Designing a minibinder for a DUF2620 family protein

The target is a DUF2620 family protein from Erysipelotrichaceae.

Target sequence: MLKIECCGLTALQTKQIIEKKFPGLVETSLDPDMIAARKVKSGDVDFYLGSCMTGGGGSIATAIMVLGYGNCLTVSKQGNCPNEKQIRHLIYSGNHKAFGYVKTHTEQVVPALVQALIDKSEGKPE

Starting binder sequence: SDEEMEEFAKDFTEDVLMFGEENGIPESKTRRVANKMLNVVKDHFAGKASEDEAMRKFAEYRRELMQ

The predicted pose of the binder on its target:
């Protein structure tokens, strides 16, 4: 079971989407950004999902300071919401622990992002 | 890297400015706070501040923005 911290401007929406679409597959948490990022760094939690205004805001900045640039990926930016196939490729192409996305892209990004993380953790091909 | 930091700085500033506009915060205050927060990130990666110090200052400036 994956453990995911839901952070940022739409953290509650992210949690609700995951709980509805992936029951029994993902355990979600709503911790303050710093606590969430530190739990990911220690391995207590697997991933950090942080929503921002434009993809580069305070939620992902906190993750970057705790986890480093190499462990963080901006999945979507204002004006550029990737589709499910593009998101899957991004996840399979790296081993990032923290993901940033635009608050208004939450419904499009979160299902595809989490599905890719689950599939990759289960050893499924891209 | 300097390229990663420069790209982050641009995106972060734009993000905070849009947050301030949405929440009715004066642009001059939003820019001042954004610059302070960005300097915290820069100082942390330059080795001038520990993670704990950086996190405390970042949280302090984030609260200042909301006042």
């Amino acid at each position: 079971m994956l453990k995911i911290e839901c952070c940022g401007l739409t953290a509650l929406q992210t949690k609700q989407i995951i709980e509805k679409k992936f029951p029994g597959l993902v355990e979600t948490s709503l911790d303050p950004d710093m606590i969430a990022a530190r739990k990911v760094k220690s391995g207590d939690v697997d991933f950090y999902l942080g929503s921002c205004m434009t993809g580069g805001g305070g939620s992902i900045a906190t993750a970057i300071m705790v986890l480093g640039y190499g462990n963080c990926l901006t999945v979507s930016k204002q004006g550029n919401c990737p589709n499910e196939k593009q998101i899957r490729h991004l996840i399979y192409s790296g081993n990032h622990k923290a993901f940033g996305y635009v608050k208004t892209h939450t419904e499009q990004v979160v299902p595809a992002l989490v599905q890719a993380l689950i599939d990759k953790s289960e050893g499924k091909p891209e | 890297s300097d390229e990663e930091m420069e790209e982050f700085a641009k995106d972060f500033t734009e993000d905070v400015l849009m947050f301030g506009e949405e929440n009715g915060i004066p642009e001059s205050k939003t820019r001042r706070v954004a610059n302070k927060m960005l300097n915290v990130v820069k100082d942390h990666f330059a080795g001038k501040a520990s993670e704990d110090e950086a996190m405390r200052k970042f949280a302090e400036y984030r609260r200042e923005l909301m006042q």

All structures and binding effects here are computed predictions, so experiments might show something different.

What happens when the starting design, our first baseline, receives E7N and F8I? Predicted binding is reduced. The binder's Glu7 forms a salt bridge with target Lys77, which neutral asparagine cannot keep. Isoleucine at position 8 still meets target Ile64 and Tyr69 but no longer reaches Ala61, and binder Phe45 also loses Tyr69. Either edit could be responsible.

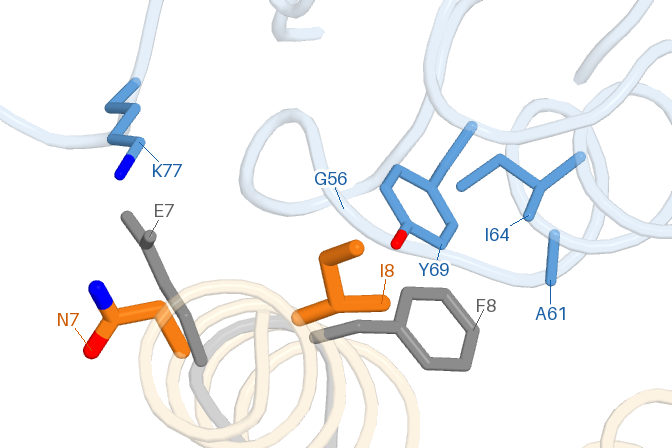
E7N and F8I, with old side chains gray, new ones orange, and target residues including Ala61, Ile64, Tyr69 and Lys77 blue. The close-ups each come from a single predicted structure, whose polar contacts are dashed; the description keeps to bonds found in a majority of the models.

How does the baseline fare with M5I and E51Y? It is predicted to bind far worse. Binder Met5 originally rests on target Tyr69, while Glu51 pairs with target Arg38 and Lys41. Removing an acid from between two positive charges is a plausible cause, but the edited binder cannot be placed reliably, so its contacts are unknown.

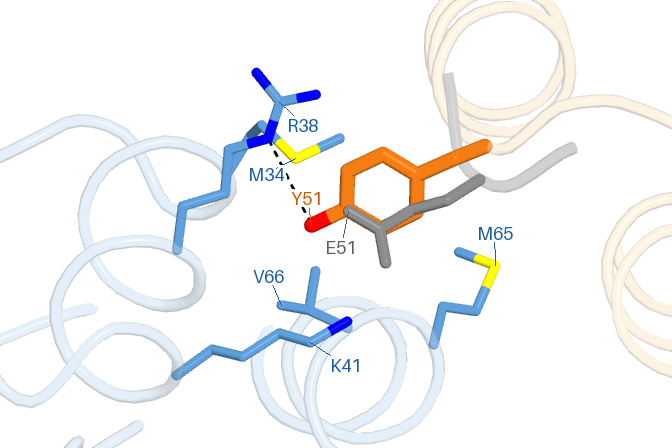
E51Y with target Arg38, Lys41 and Val66.

What about F45S together with M55L? Predicted binding is essentially unchanged, and the baseline stays. Serine gives up the binder ring's contacts with target Ile64, Met65 and Tyr69. Leu55 keeps target Met34, Met65 and Val66 but not Thr62. Elsewhere, binder His44 loses its hydrogen bond to the target backbone and Arg62 gains contact with target Gly58. The edits may each be harmless, or they may cancel.

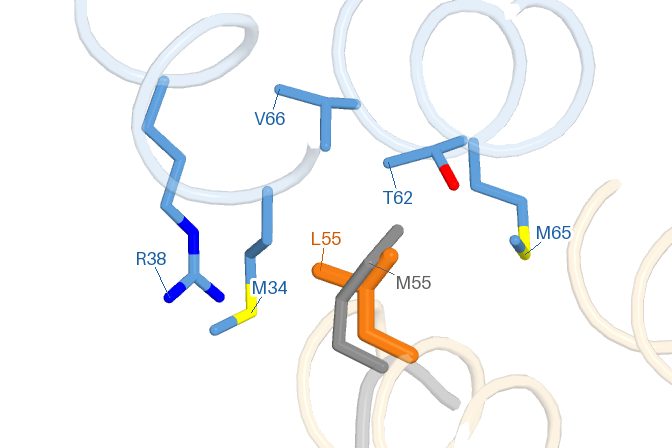
M55L with target Met34, Thr62, Met65 and Val66.

Do E4W and M5V, early in the first helix, make a difference? The design is predicted to bind about as well as before, and neither edit is kept. Trp4 reaches target Ile64 as well as Tyr69, but binder Val5, Phe8 and Phe45 are all left without steady contact with Tyr69. The large ring seems to trade one set of contacts for another.

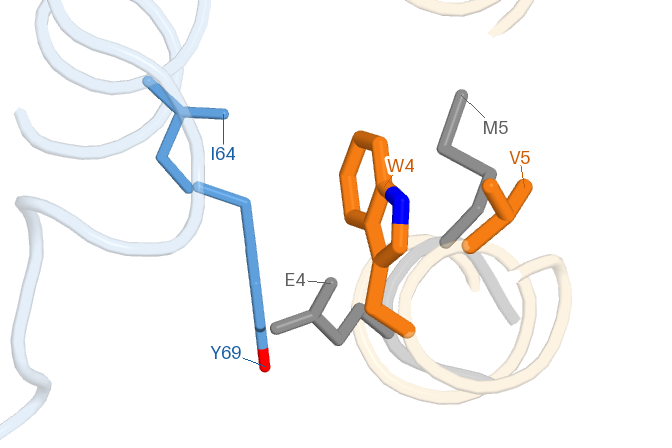
E4W and M5V with target Ile64 and Tyr69.

What does D15A do alone? The binder is predicted to bind more weakly. Its Asp15 hydrogen-bonds to the backbone of target Met53, Thr54 and Gly57, and to the Thr54 side chain. Alanine's methyl group can do none of this, and the binder shifts to a different pose, with Ala15 only grazing target Met34, Ala61, Thr62 and Met65. Aspartate probably anchors the helix on this glycine-rich target loop.

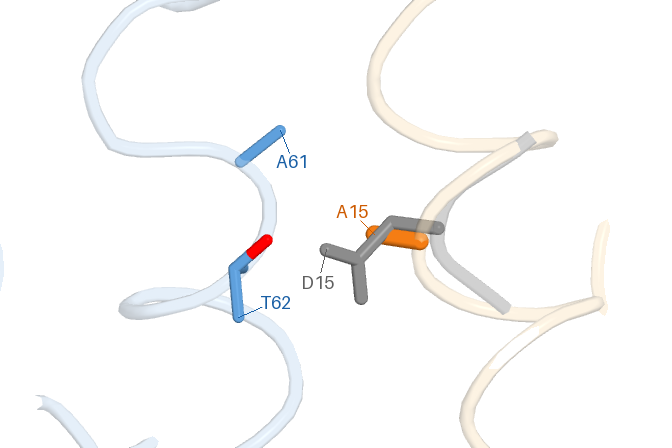
D15A, with the old binder laid onto the new pose, near target Ala61 and Thr62.

How do E14L and H44T work out? Predicted binding is reduced. Leu14 gives the binder a new contact with target Thr54, although Asp15 loses touch with target Gly56. Thr44 still lies against target Met65 but lacks histidine's hydrogen bond to its backbone, a loss that may outweigh the added packing.

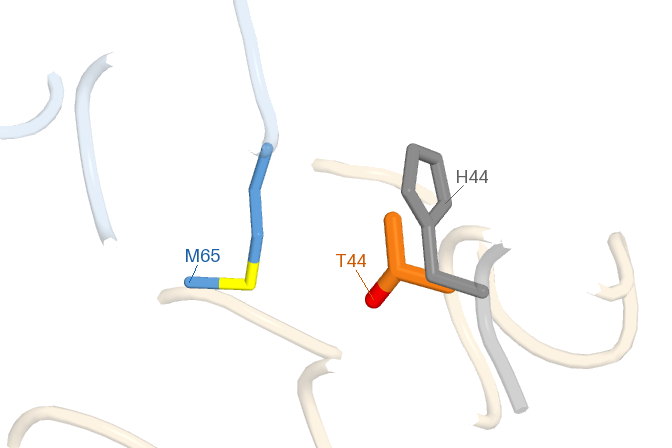
H44T with target Met65.

What follows from M5F and M18E? Predicted binding is improved, and this design becomes the baseline. Phe5 only brushes target Tyr69, where methionine packed against it, and Glu18 keeps target Met53 and Thr54 while losing Gln78. These contacts do not explain the gain, and neither edit can be credited alone.

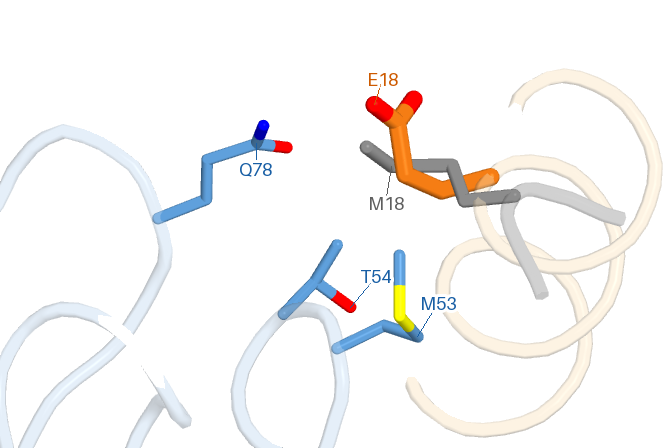
M18E with target Met53, Thr54 and Gln78.

How does this baseline respond to E14K with H44T? It is predicted to bind far more weakly. Binder Lys14 skims target Thr54, as glutamate did, and now Gln78 too. The clearer change is at binder position 44, where threonine loses both the hydrogen bond and most of the packing with target Met65.

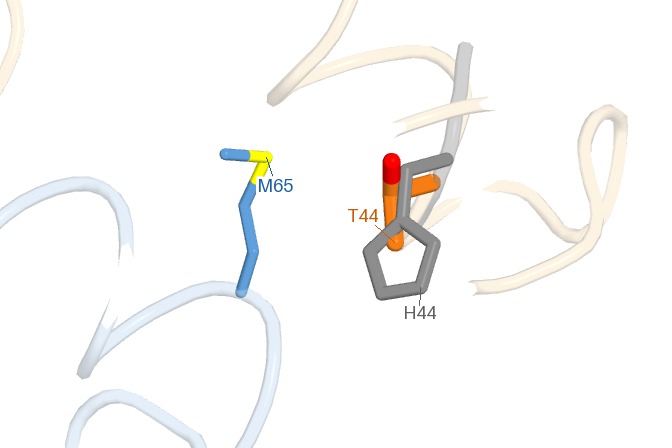
H44T beside target Met65.

And what of E14K by itself? Predicted binding is about unchanged, so the baseline stands. Lys14 again makes only glancing contact with target Thr54 and Gln78, which may be why reversing the charge matters so little. This points to H44T, alone or in combination, as the source of the previous trial's drop.

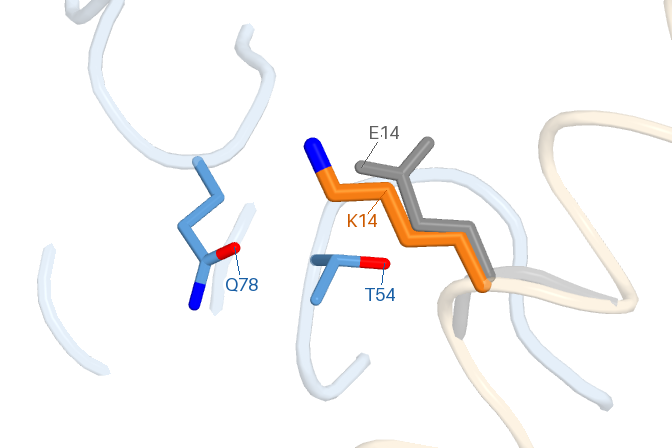
E14K with target Thr54 and Gln78.

What if F5M restores the original methionine while E22I is added? The design is predicted to bind worse. Either side chain at binder position 5 scarcely reaches target Tyr69. Ile22 keeps the contact with target Met53 but cannot form glutamate's salt bridge to target Lys103, which is the likelier cost, though the trial does not separate the edits.

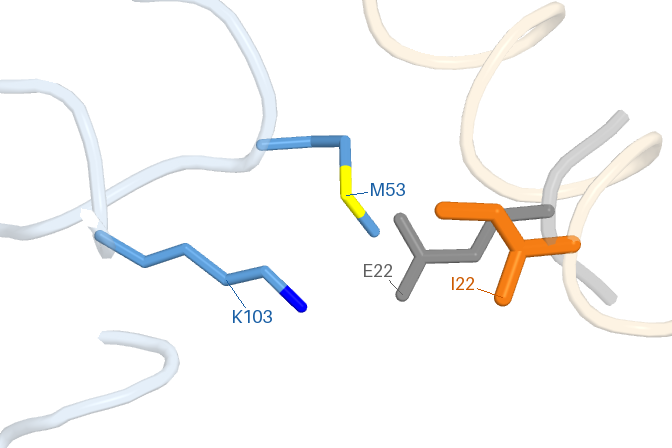
E22I with target Met53 and Lys103.

How does M55L behave on its own? The binder is predicted to bind more tightly, and the edit joins the baseline. Leu55 retains target Met34 and Met65 and exchanges Thr62 for Val66, while binder Asp15 gains a hydrogen bond to the backbone of target Gly55. Branched, less flexible leucine may fit this hydrophobic patch better. F45S may therefore have masked a benefit earlier, although that baseline was different.

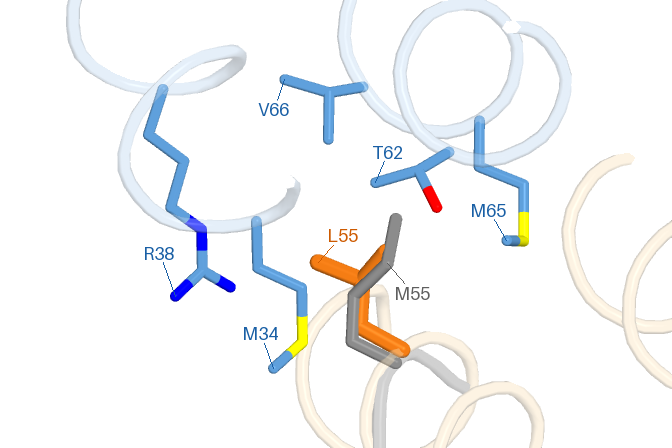
M55L among target Met34, Thr62, Met65 and Val66.

What comes of F12Y and F19I? Predicted binding is reduced. Both positions keep their partners, with Tyr12 on target Gly57 and Ala61 and Ile19 on target Met53. However, binder Asp15 loses its bond to target Gly55, and binder Phe58 and Arg62 both leave target Gly58. The added hydroxyl or the smaller side chain may alter how the binder sits on the loop.

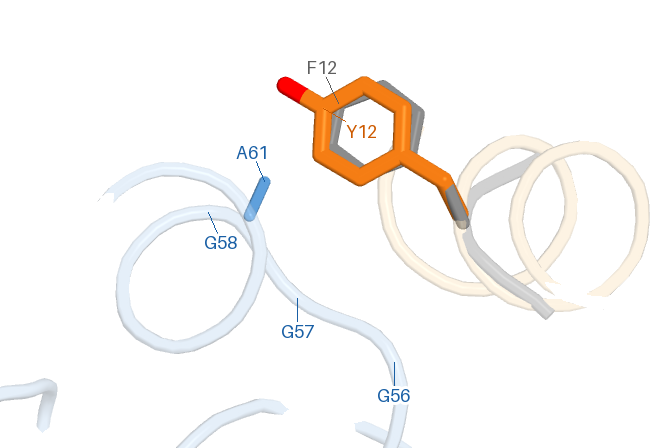
F12Y with target Gly56, Gly57, Gly58 and Ala61.

Where do A54V and R62M, both in the third helix, lead? The design is predicted to bind much worse, and no trustworthy pose emerges. In the baseline, binder Ala54 lightly touches target Met65, while Arg62 forms a salt bridge with target Asp33 and lies against Gly58. Methionine cannot supply that charge, and valine might crowd its neighbours, but both explanations are inferences.

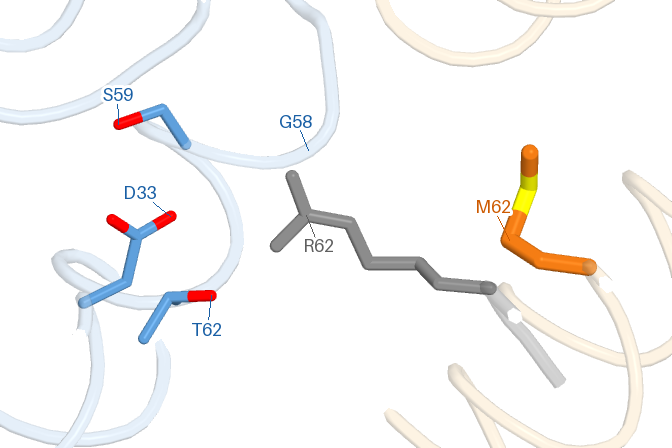
R62M with target Asp33, Gly58, Ser59 and Thr62.

What does H44T do with no accompanying edit? The binder is predicted to bind more weakly. Threonine hardly reaches target Met65, whereas histidine both packs against it and bonds to its backbone. Although threonine is also polar, it appears too short to make that hydrogen bond.

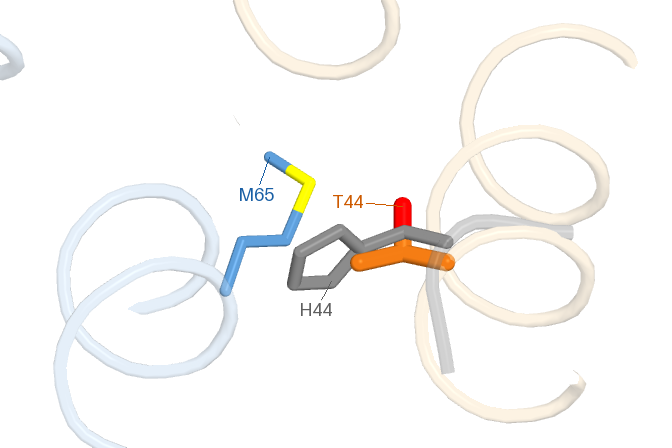
H44T near target Met65.

How about A49I with F58Y? Predicted binding is improved, and both edits enter the baseline. Binder position 49 lies in a loop and has no lasting target contact before or after. Tyr58 keeps target Ala61 and Met65 but leaves Gly58.

Contacts along the first helix also rearrange. Binder Phe12 now touches target Gly58 and forms a backbone-to-backbone hydrogen bond with Gly56, which binder Asp11 also meets. Binder Asp15 gives up backbone-mediated bonds with target Thr54, Gly55 and Gly57. This reseating may underlie the gain, but which edit drives it is unknown.

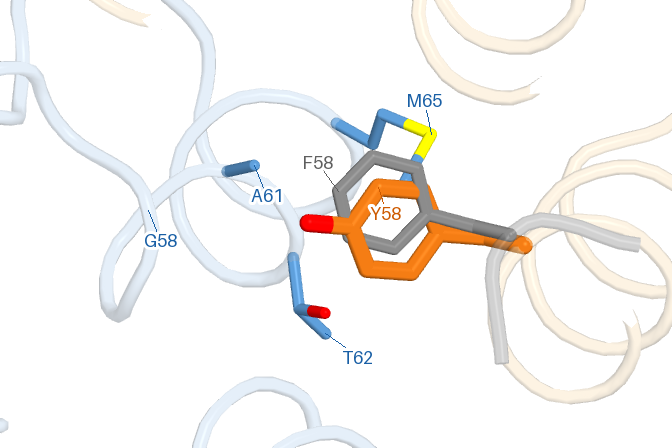
F58Y with target Gly58, Ala61, Thr62 and Met65.

What happens when E21K is paired with H44T? Predicted binding is greatly reduced. Binder position 21 has no steady hold on the target with either charge. Thr44 again loses the hydrogen bond and barely meets target Met65, and binder Leu55 loses that methionine too. Loosening around Met65 is the likely cause, though E21K may contribute.

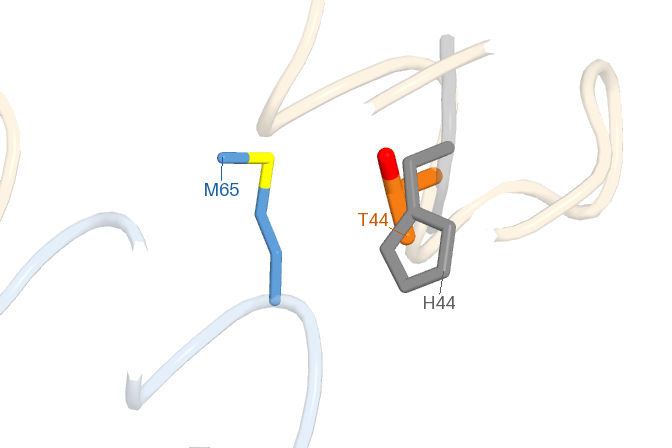
H44T alongside target Met65.

The best design carries M5F, M18E, A49I, M55L and F58Y. It is predicted to bind far better than the starting design, with a confidently modelled interface.

Final binder sequence: SDEEFEEFAKDFTEDVLEFGEENGIPESKTRRVANKMLNVVKDHFAGKISEDEALRKYAEYRRELMQ

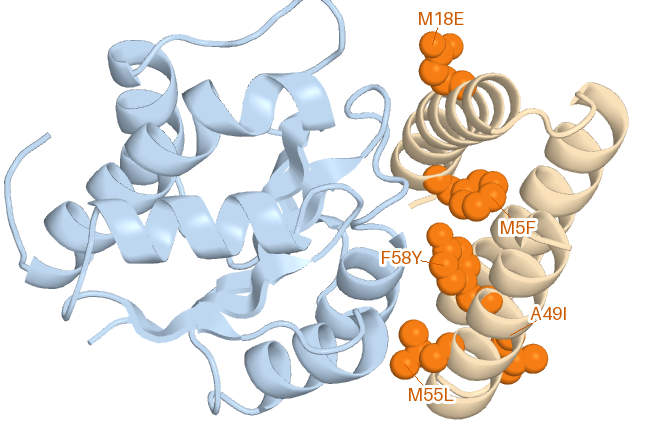
The final complex, with the target pale blue, the binder pale orange and the side chains changed from the start as orange spheres.

The predictions favor a binder that holds both the target's glycine-rich loop and the hydrophobic surface around its Met65. At the loop, binder Asp15 supplies hydrogen bonds, flanked by the rings of Phe12 and Phe19. At the hydrophobic surface, single edits support leucine over methionine at binder position 55 and histidine over threonine at 44, with aromatic side chains at 8, 45 and 58 packing nearby. Phe5 with Glu18, and Ile49 with Tyr58, are supported only as pairs.

Around this core, the predictions favor matched charges: binder Glu7 and Asp11 for target Lys77, Glu22 for Lys103, Glu51 for Arg38 and Lys41, Asp52 for Arg38, and Arg62 for Asp33. Every trial that replaces one of these charged binder residues reduces predicted binding, though always alongside another edit. Avoid neutralizing them, and avoid shortening binder Asp15 or His44, whose side chains bond directly to the target's backbone.